Designing a minibinder for a Paraburkholderia DUF6984 family protein

Target, a DUF6984 family protein from Paraburkholderia: MLEKNFRPLATIEKNIVMKLISVVDDSENLTRQVESAYVKKIDEYGSLEFYVSEAVSYGNVSGPLVTGQQEDIDTAAISGPYINFILILKAGMISELDIYKDDGEKAVATYDPEKFFLSRGFPPNNQKDAMD

Starting binder: VRFTEEELINQVAEEAGQPPEAARDNAEALLPYATRLPDGSYEMEDYNYEILLEYLVFLTRREAAQ

Here is the predicted structure of the unmutated complex.
């Protein structure tokens, strides 16, 4: 059921999600889901709850599908705190995007998908598949 | 890192400033991403454990603020 605060993705939100799913093989169904999705912002970082209907599922995957990380500094010479982006599926449907900063502070930098380090699954560098 | 489910829950709750029951559901949902050992405890590479812990603390704090 669609609640009143749901709306289509803003451009930056779409760019973030599209970048995240770009690391996943056979992502056409996910792309279709993003194109038809409605979202509601659920925290101050801009995390999103998704409502996706009338789209083909991405298998039966549930749980974190991909993780993106952006350094919270302009130069990447030294690892600083990361801004984390975790895309969650439920039964093959995009369900949630969680955004948070490692040190618990609100991110001050603009989110820039071109700077993401991408990993399939959760945690980063874990080769386990998402839970069915 | 080796840990039990209750050790993880208690550490998350302490860092989030919340009671253990506030962390339990999220911890149980994410425990399958750790390796389960024969004695029922869990093991995870150190870097991955830090990420799991930080994410669980984030989720627990956000839910408490709602």
């Amino acid at each position: 059921m669609l609640e009143k605060n749901f709306r289509p993705l803003a451009t930056i939100e779409k760019n973030i999600v599209m970048k995240l799913i770009s690391v996943v093989d056979d992502s056409e169904n996910l792309t279709r889901q993003v194109e038809s999705a409605y979202v509601k912002k659920i925290d101050e970082y801009g995390s999103l709850e998704f409502y996706v209907s009338e789209a083909v599922s991405y298998g039966n995957v549930s749980g974190p599908l991909v993780t993106g990380q952006q350094e919270d500094i302009d130069t990447a010479a030294i690892s600083g705190p990361y801004i984390n982006f975790i895309l969650i599926l439920k039964a093959g449907m995009i369900s949630e995007l969680d955004i948070y900063k490692d040190d618990g502070e609100k991110a001050v930098a603009t989110y820039d998908p071109e700077k993401f380090f991408l990993s399939r699954g959760f945690p980063p560098n874990n080769q386990k598949d998402a839970m069915d | 890192v080796r840990f039990t489910e209750e050790e993880l829950i208690n550490q998350v709750a302490e860092e989030a400033g919340q009671p253990p029951e506030a962390a339990r559901d999220n911890a149980e949902a994410l425990l399958p991403y750790a390796t389960r050992l024969p004695d029922g405890s869990y093991e995870m590479e150190d870097y991955n454990y830090e990420i799991l812990l930080e994410y669980l603390v984030f989720l627990t704090r956000r839910e408490a603020a709602q």

All structures and binding effects described here, however plausible, were computed rather than measured.

Trial 1. The F58V variant was predicted to bind the target far worse than the starting design. On binder helix 3, F58 had rested against target Y45, D98 and Y100, and with valine there the binder had no reliable placement. A short, branched side chain probably could not span the surface that the ring had covered on the target tyrosines. The starting design remained the running best.

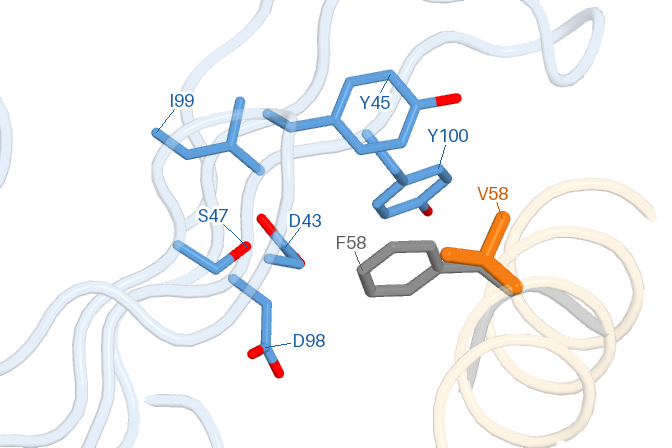
F58V laid onto the earlier design's pose, with the old side chain in gray, the new one in orange and target residues, including Y45, D98 and Y100, in blue. The close-ups each come from a single predicted structure, whose polar contacts are dashed; the text goes by what most predictions agree on, which may be fewer bonds.

Trial 2. With Y33S+A34D, predicted binding came out far weaker than for the running best. Y33, on binder helix 2, had lain against target P64 and F122 and made a backbone hydrogen bond to N126, while binder loop residue A34 only grazed target K128. The variant's position was uncertain. Losing nonpolar surface at position 33 may have hurt, though that could not be separated from the new charge at 34.

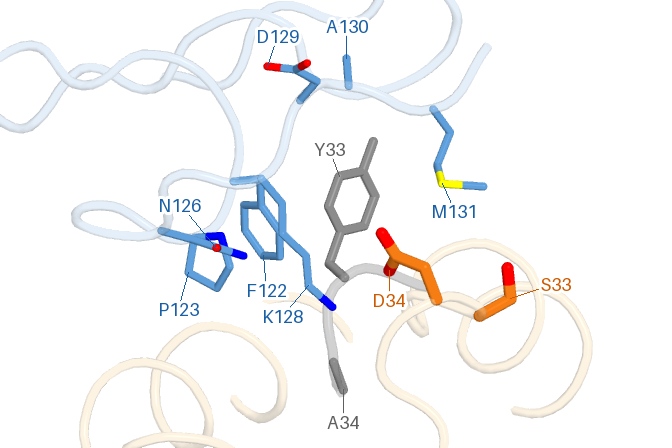
Y33S+A34D overlaid on the earlier pose, near target F122, P123, N126 and K128.

Trial 3. Logged P32D+L52F. Predicted affinity for the target: worsened. Binder P32, on helix 2, had no lasting target contact, whereas L52, on helix 3, sat against target F122. No dependable complex emerged. The larger ring at 52 may have fitted poorly beside F122, but the aspartate could also have contributed.

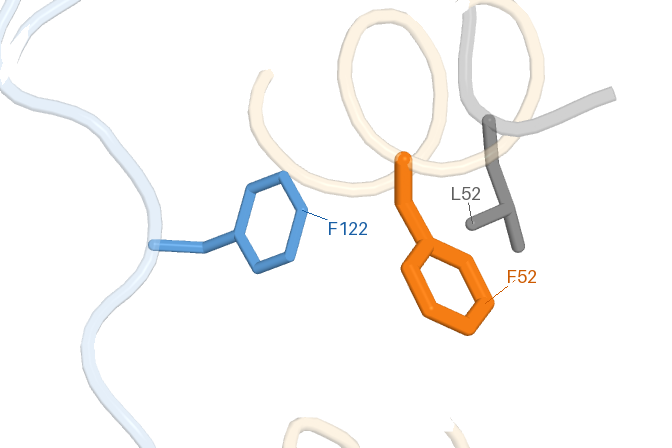
L52F beside target F122.

Trial 4. For Y55F+Q66S, the model expected binding to fall. Y55, on binder helix 3, had nestled among target I86, D98, Y100 and F122 and hydrogen-bonded to D98. The binder's terminal Q66 merely brushed target I42. Phenylalanine keeps the ring but lacks the hydroxyl, so the missing hydrogen bond seemed the likelier cause, although Y55F was not tested alone and the variant could not be placed with confidence.

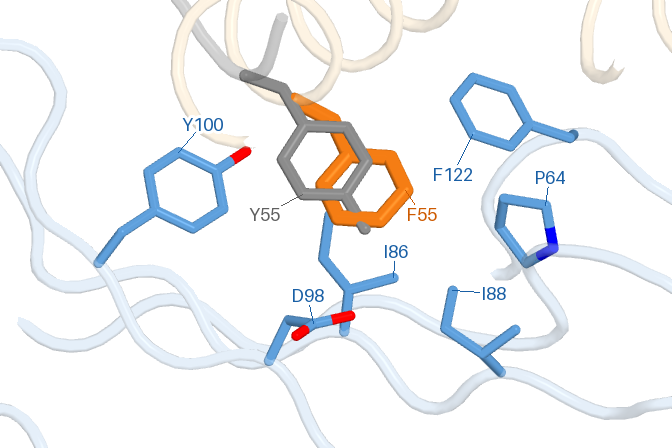
Y55F among target I86, D98, Y100 and F122.

Trial 5. Per the model, L59F probably impaired recognition of the target severely. L59, on binder helix 3, had made only glancing contact with target D98, and the variant had no well-defined binding mode. So light a contact did not explain the size of the loss. One possibility was that a bulky ring crowded the neighboring interactions around D98.

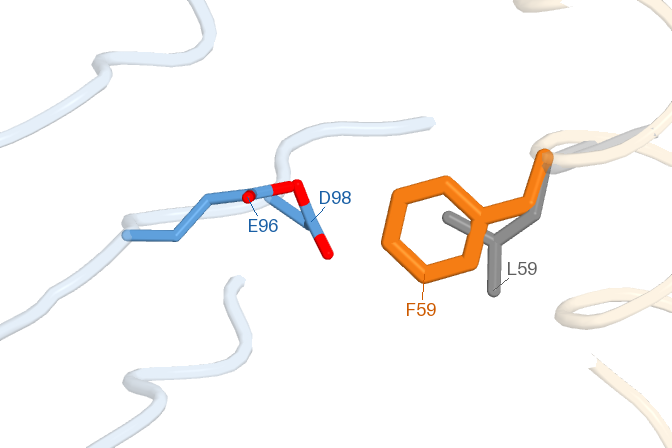
L59F overlaid on the earlier pose, near target E96 and D98.

Trial 6. The R62N variant was predicted to bind the target far worse. From binder helix 3, R62 had leaned on target D43, formed salt bridges with D43, E96 and D98, and hydrogen-bonded to S47. With asparagine, no convincing complex formed in the model. This acidic patch appeared to need the reach and positive charge of arginine, neither of which a short, neutral amide supplies.

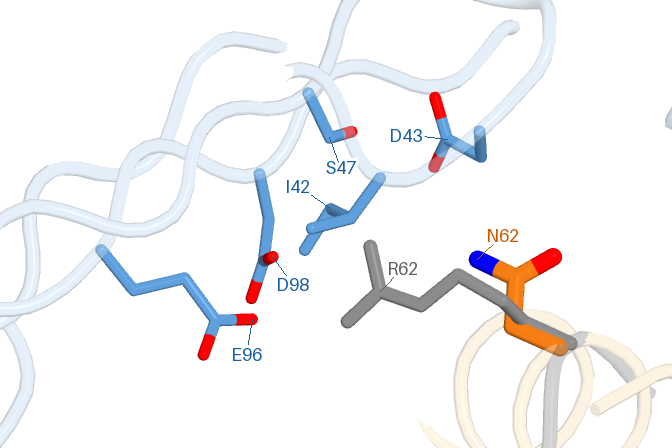
R62N overlaid on the earlier pose, with target D43, S47, E96 and D98.

Trial 7. With F58Y+R62Y, computed binding came out much weaker than for the running best. Binder F58 had covered target Y45, D98 and Y100, and R62 had paired with the acidic patch; the variant's contacts could not be established. Tyrosine at 62 cannot make salt bridges, which may have been enough to account for the loss. Whether position 58 tolerated an added hydroxyl remained open.

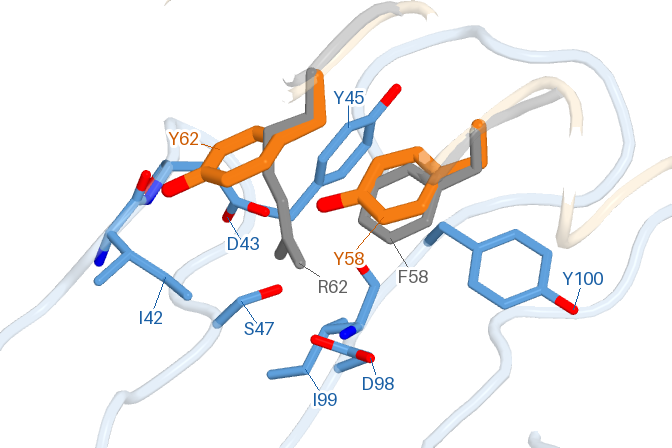
F58Y+R62Y overlaid on the earlier pose, with target D43, Y45, D98 and Y100.

Trial 8. Logged D46E. Predicted affinity for the target: about the same. At this position on binder helix 3, neither aspartate nor glutamate touched the target consistently. Lengthening the side chain by a methylene while keeping its charge presumably changed little that the target could sense. The substitution was not adopted, and the starting design was still the running best.

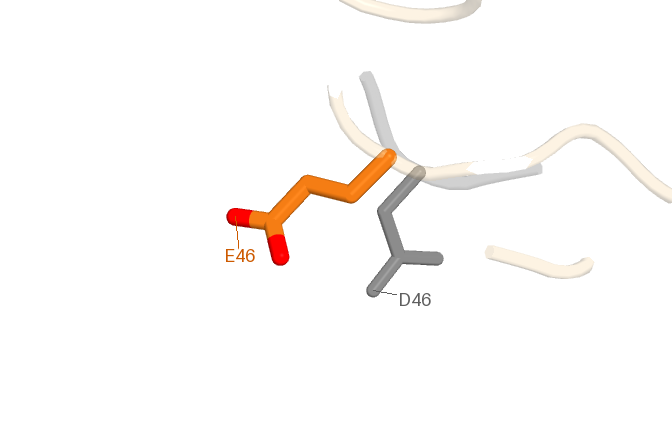
D46E, with no target residue close enough to be drawn.

Trial 9. For L30E+Y47I, the model expected binding to fall sharply. L30, on binder helix 2, had lightly touched target P64 and F122, and Y47, on binder helix 3, had skimmed target Q69 and N125. The variant lacked a trustworthy pose. A carboxylate beside nonpolar P64 and F122 may have been costly, or either substitution may have disturbed the binder's own packing. The faint original contacts did not settle the matter.

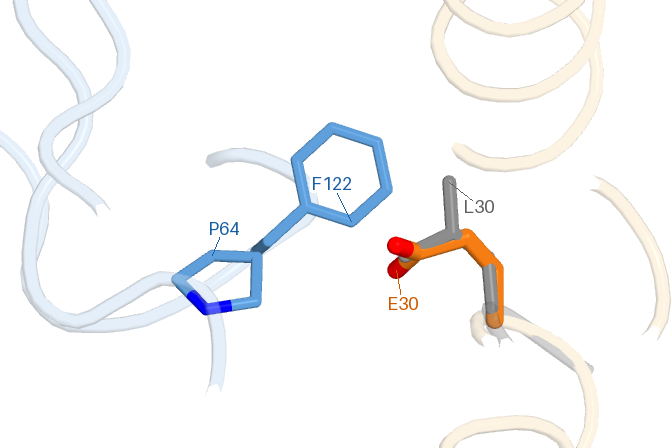
L30E overlaid on the earlier pose, beside target P64 and F122.

Trial 10. Per the model, N48Y+Y55F probably weakened recognition of the target greatly. N48, on binder helix 3, had sat against target P123, and binder Y55 had hydrogen-bonded to target D98. The model could not settle on a placement for the variant. Extra bulk beside P123 may have compounded the loss of the hydroxyl at 55, but the share of each was unknown.

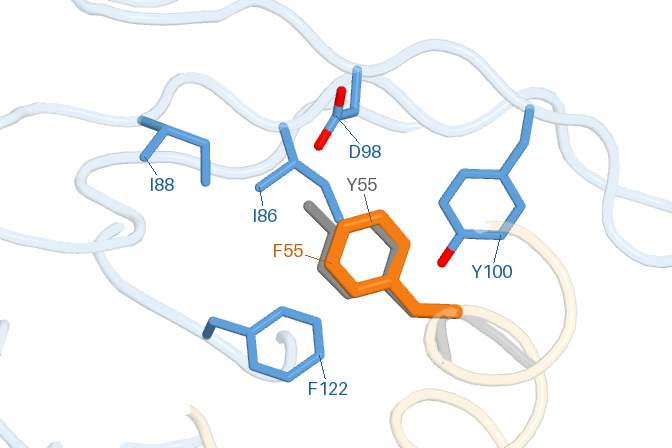
Y55F overlaid on the earlier pose, with target I86, D98, Y100 and F122.

Trial 11. The N48I variant was predicted to bind the target worse. The contact between binder N48 and target P123 gave way to an uncertain pose. Because this substitution came alone, it showed that a more hydrophobic side chain was not automatically favored beside the proline. The shape or polarity of asparagine may have suited this target loop better than branched isoleucine did.

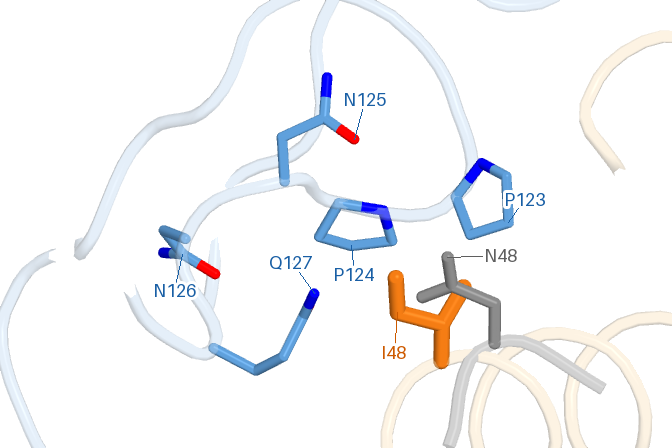
N48I near target P123, P124, N125 and N126.

Trial 12. With P32F+N48D, modelled binding came out far weaker than for the running best. Of these binder residues, only N48 had been in steady contact, against target P123, and the variant had no reliable placement. Aspartate is nearly the same size as asparagine, so any penalty at 48 more likely came from charge or altered hydrogen bonding than from bulk. Replacing the proline in helix 2 could also have mattered.

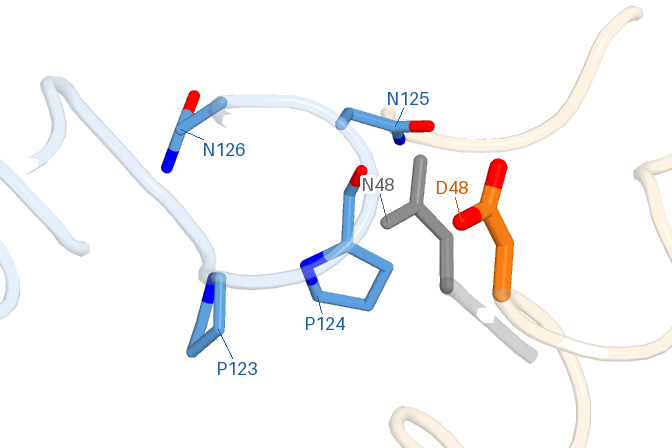
N48D beside target P123, P124, N125 and N126.

Trial 13. Logged P32Y+L52F. Predicted affinity for the target: worsened. Binder L52 had met target F122, P32 had no stable partner, and the new complex was poorly defined. The result resembled trial 3 despite a very different residue at 32. That cast suspicion on the shared L52F, but both variants also lacked the proline, so neither explanation was isolated.

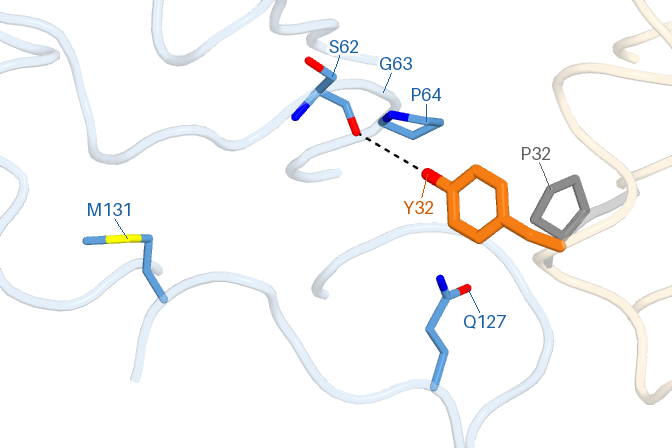
P32Y near target S62, G63, P64, Q127 and M131.

Trial 14. For A22G+E54H, the model expected binding to rise. On binder helix 3, E54 had held a negative charge close to target D102. H54 instead lay against D102 and hydrogen-bonded to its backbone. Position 22, on binder helix 2, had no steady contact before or after. Exchanging repulsion for a hydrogen bond was the plausible source of the gain, though E54H was not tested alone. Both substitutions were carried forward in the new running best.

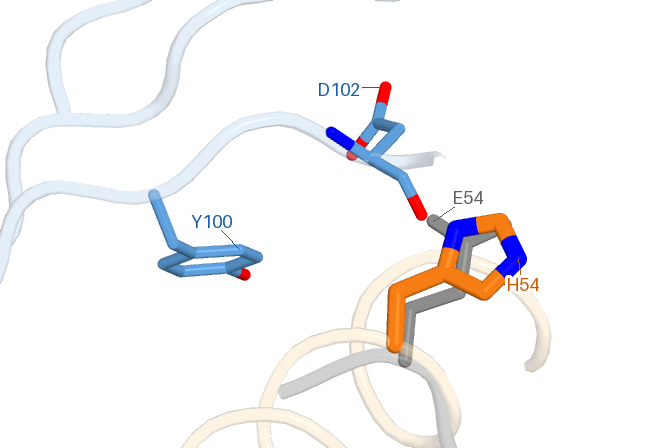
E54H beside target Y100 and D102.

Trial 15. Per the model, Y33V+D46E probably enhanced recognition of the target. Binder Y33 had touched target P64 and F122, whereas V33 sat against F122 and P123 and made a backbone hydrogen bond to N126. Binder L30 now pressed against target P64, and binder P32 and A34 gained backbone hydrogen bonds to target K128, while binder L52 lost its contact with F122. E46 still had no steady target contact. Since D46E alone had been neutral in the starting design, the likelier explanation was that a smaller, still nonpolar residue at 33 let helix 2 settle differently against the target loops. Both substitutions joined the running best.

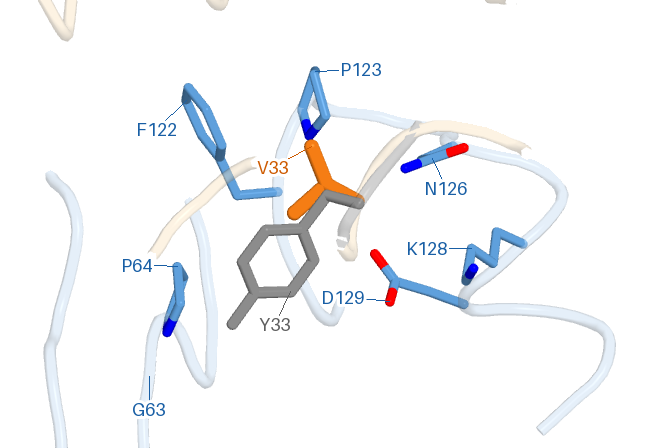
Y33V among target P64, F122, P123, N126 and K128.

Trial 16. The N48D+F58M variant was predicted to bind far worse than the new running best. Binder N48 had rested on target P123, and F58 on target Y45, D98 and Y100; afterward no pose could be trusted. Flexible methionine may have been a poor replacement for a flat ring, but N48D had also been part of a large loss in trial 12. Neither substitution was kept.

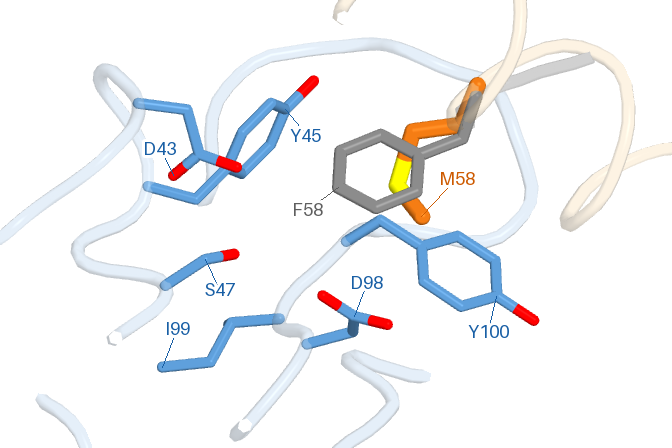
F58M overlaid on the earlier pose, with target Y45, D98, I99 and Y100.

Trial 17. With R62Y, predicted binding came out far weaker than for the running best. Binder R62 had lain against target I42 and D43, with salt bridges to D43, E96 and D98 and a hydrogen bond to S47. The tyrosine variant could not be placed reliably. A large neutral side chain had now fared poorly, as a small one had in trial 6, which supported the inference that positive charge mattered here. Arginine was retained.

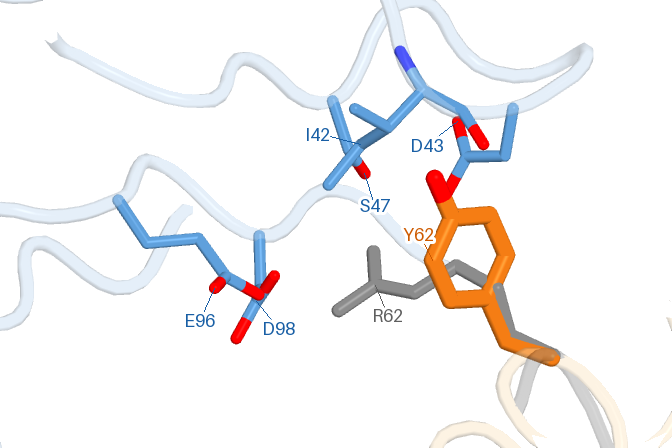
R62Y overlaid on the earlier pose, with target I42, D43, S47, E96 and D98.

Trial 18. Logged I51S. Predicted affinity for the target: greatly improved. On binder helix 3, I51 had pressed against target F122, P123 and P124, whereas S51 only grazed those residues and Y100. Binder F58 gained contact with target I99, and H54 regained close contact with target D102. The backbone hydrogen bonds from binder P32, V33 and A34 to target K128 and N126 disappeared. These contacts did not readily explain so large a gain; removing bulk may have let helix 3 seat better. The variant became the running best.

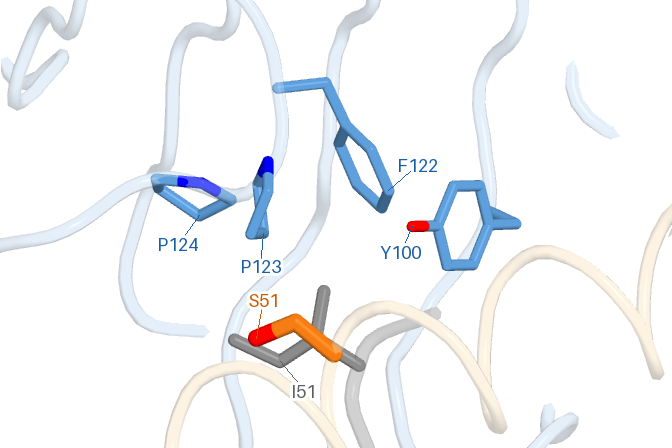
I51S near target Y100, F122, P123 and P124.

The best design overall carried A22G+Y33V+D46E+I51S+E54H. It was predicted to bind far better than the starting design, and its interface was modelled with confidence.

Final binder: VRFTEEELINQVAEEAGQPPEGARDNAEALLPVATRLPDGSYEMEEYNYESLLHYLVFLTRREAAQ

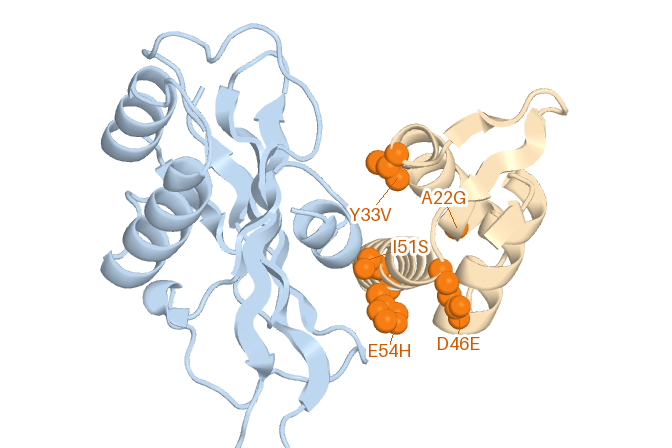
The whole final complex, with the target in pale blue, the binder in pale orange and the side chains that differ from the start as orange spheres.

For this target, the predictions favored an interface carried by binder helix 3, chiefly positions 55, 58 and 62. Tyrosine at 55 offered a ring to target I86, Y100 and F122 and a hydrogen bond to D98. Phenylalanine at 58 covered target Y45, D98, I99 and Y100. Arginine at 62 brought a long, positive side chain to target D43, E96 and D98. At binder position 54, the better designs had histidine, which hydrogen-bonded to target D102, in place of a like-charged glutamate.

Along the target loop from F122 to P124, the predictions favored modestly sized binder side chains: valine at 33 and asparagine at 48 against P123, leucine at 52, which touched F122 again in the final model, and above all a small serine at 51. Binder E45 also formed a salt bridge with target K128, though that position was never varied.

The predictions argued most clearly against neutral residues at binder position 62, valine at 58, phenylalanine at 59 and isoleucine at 48. Removing the Y55 hydroxyl, enlarging L52, replacing P32 and placing acids at 30, 34 or 48 also accompanied weaker predicted binding, but only in paired substitutions, so those warnings were less certain.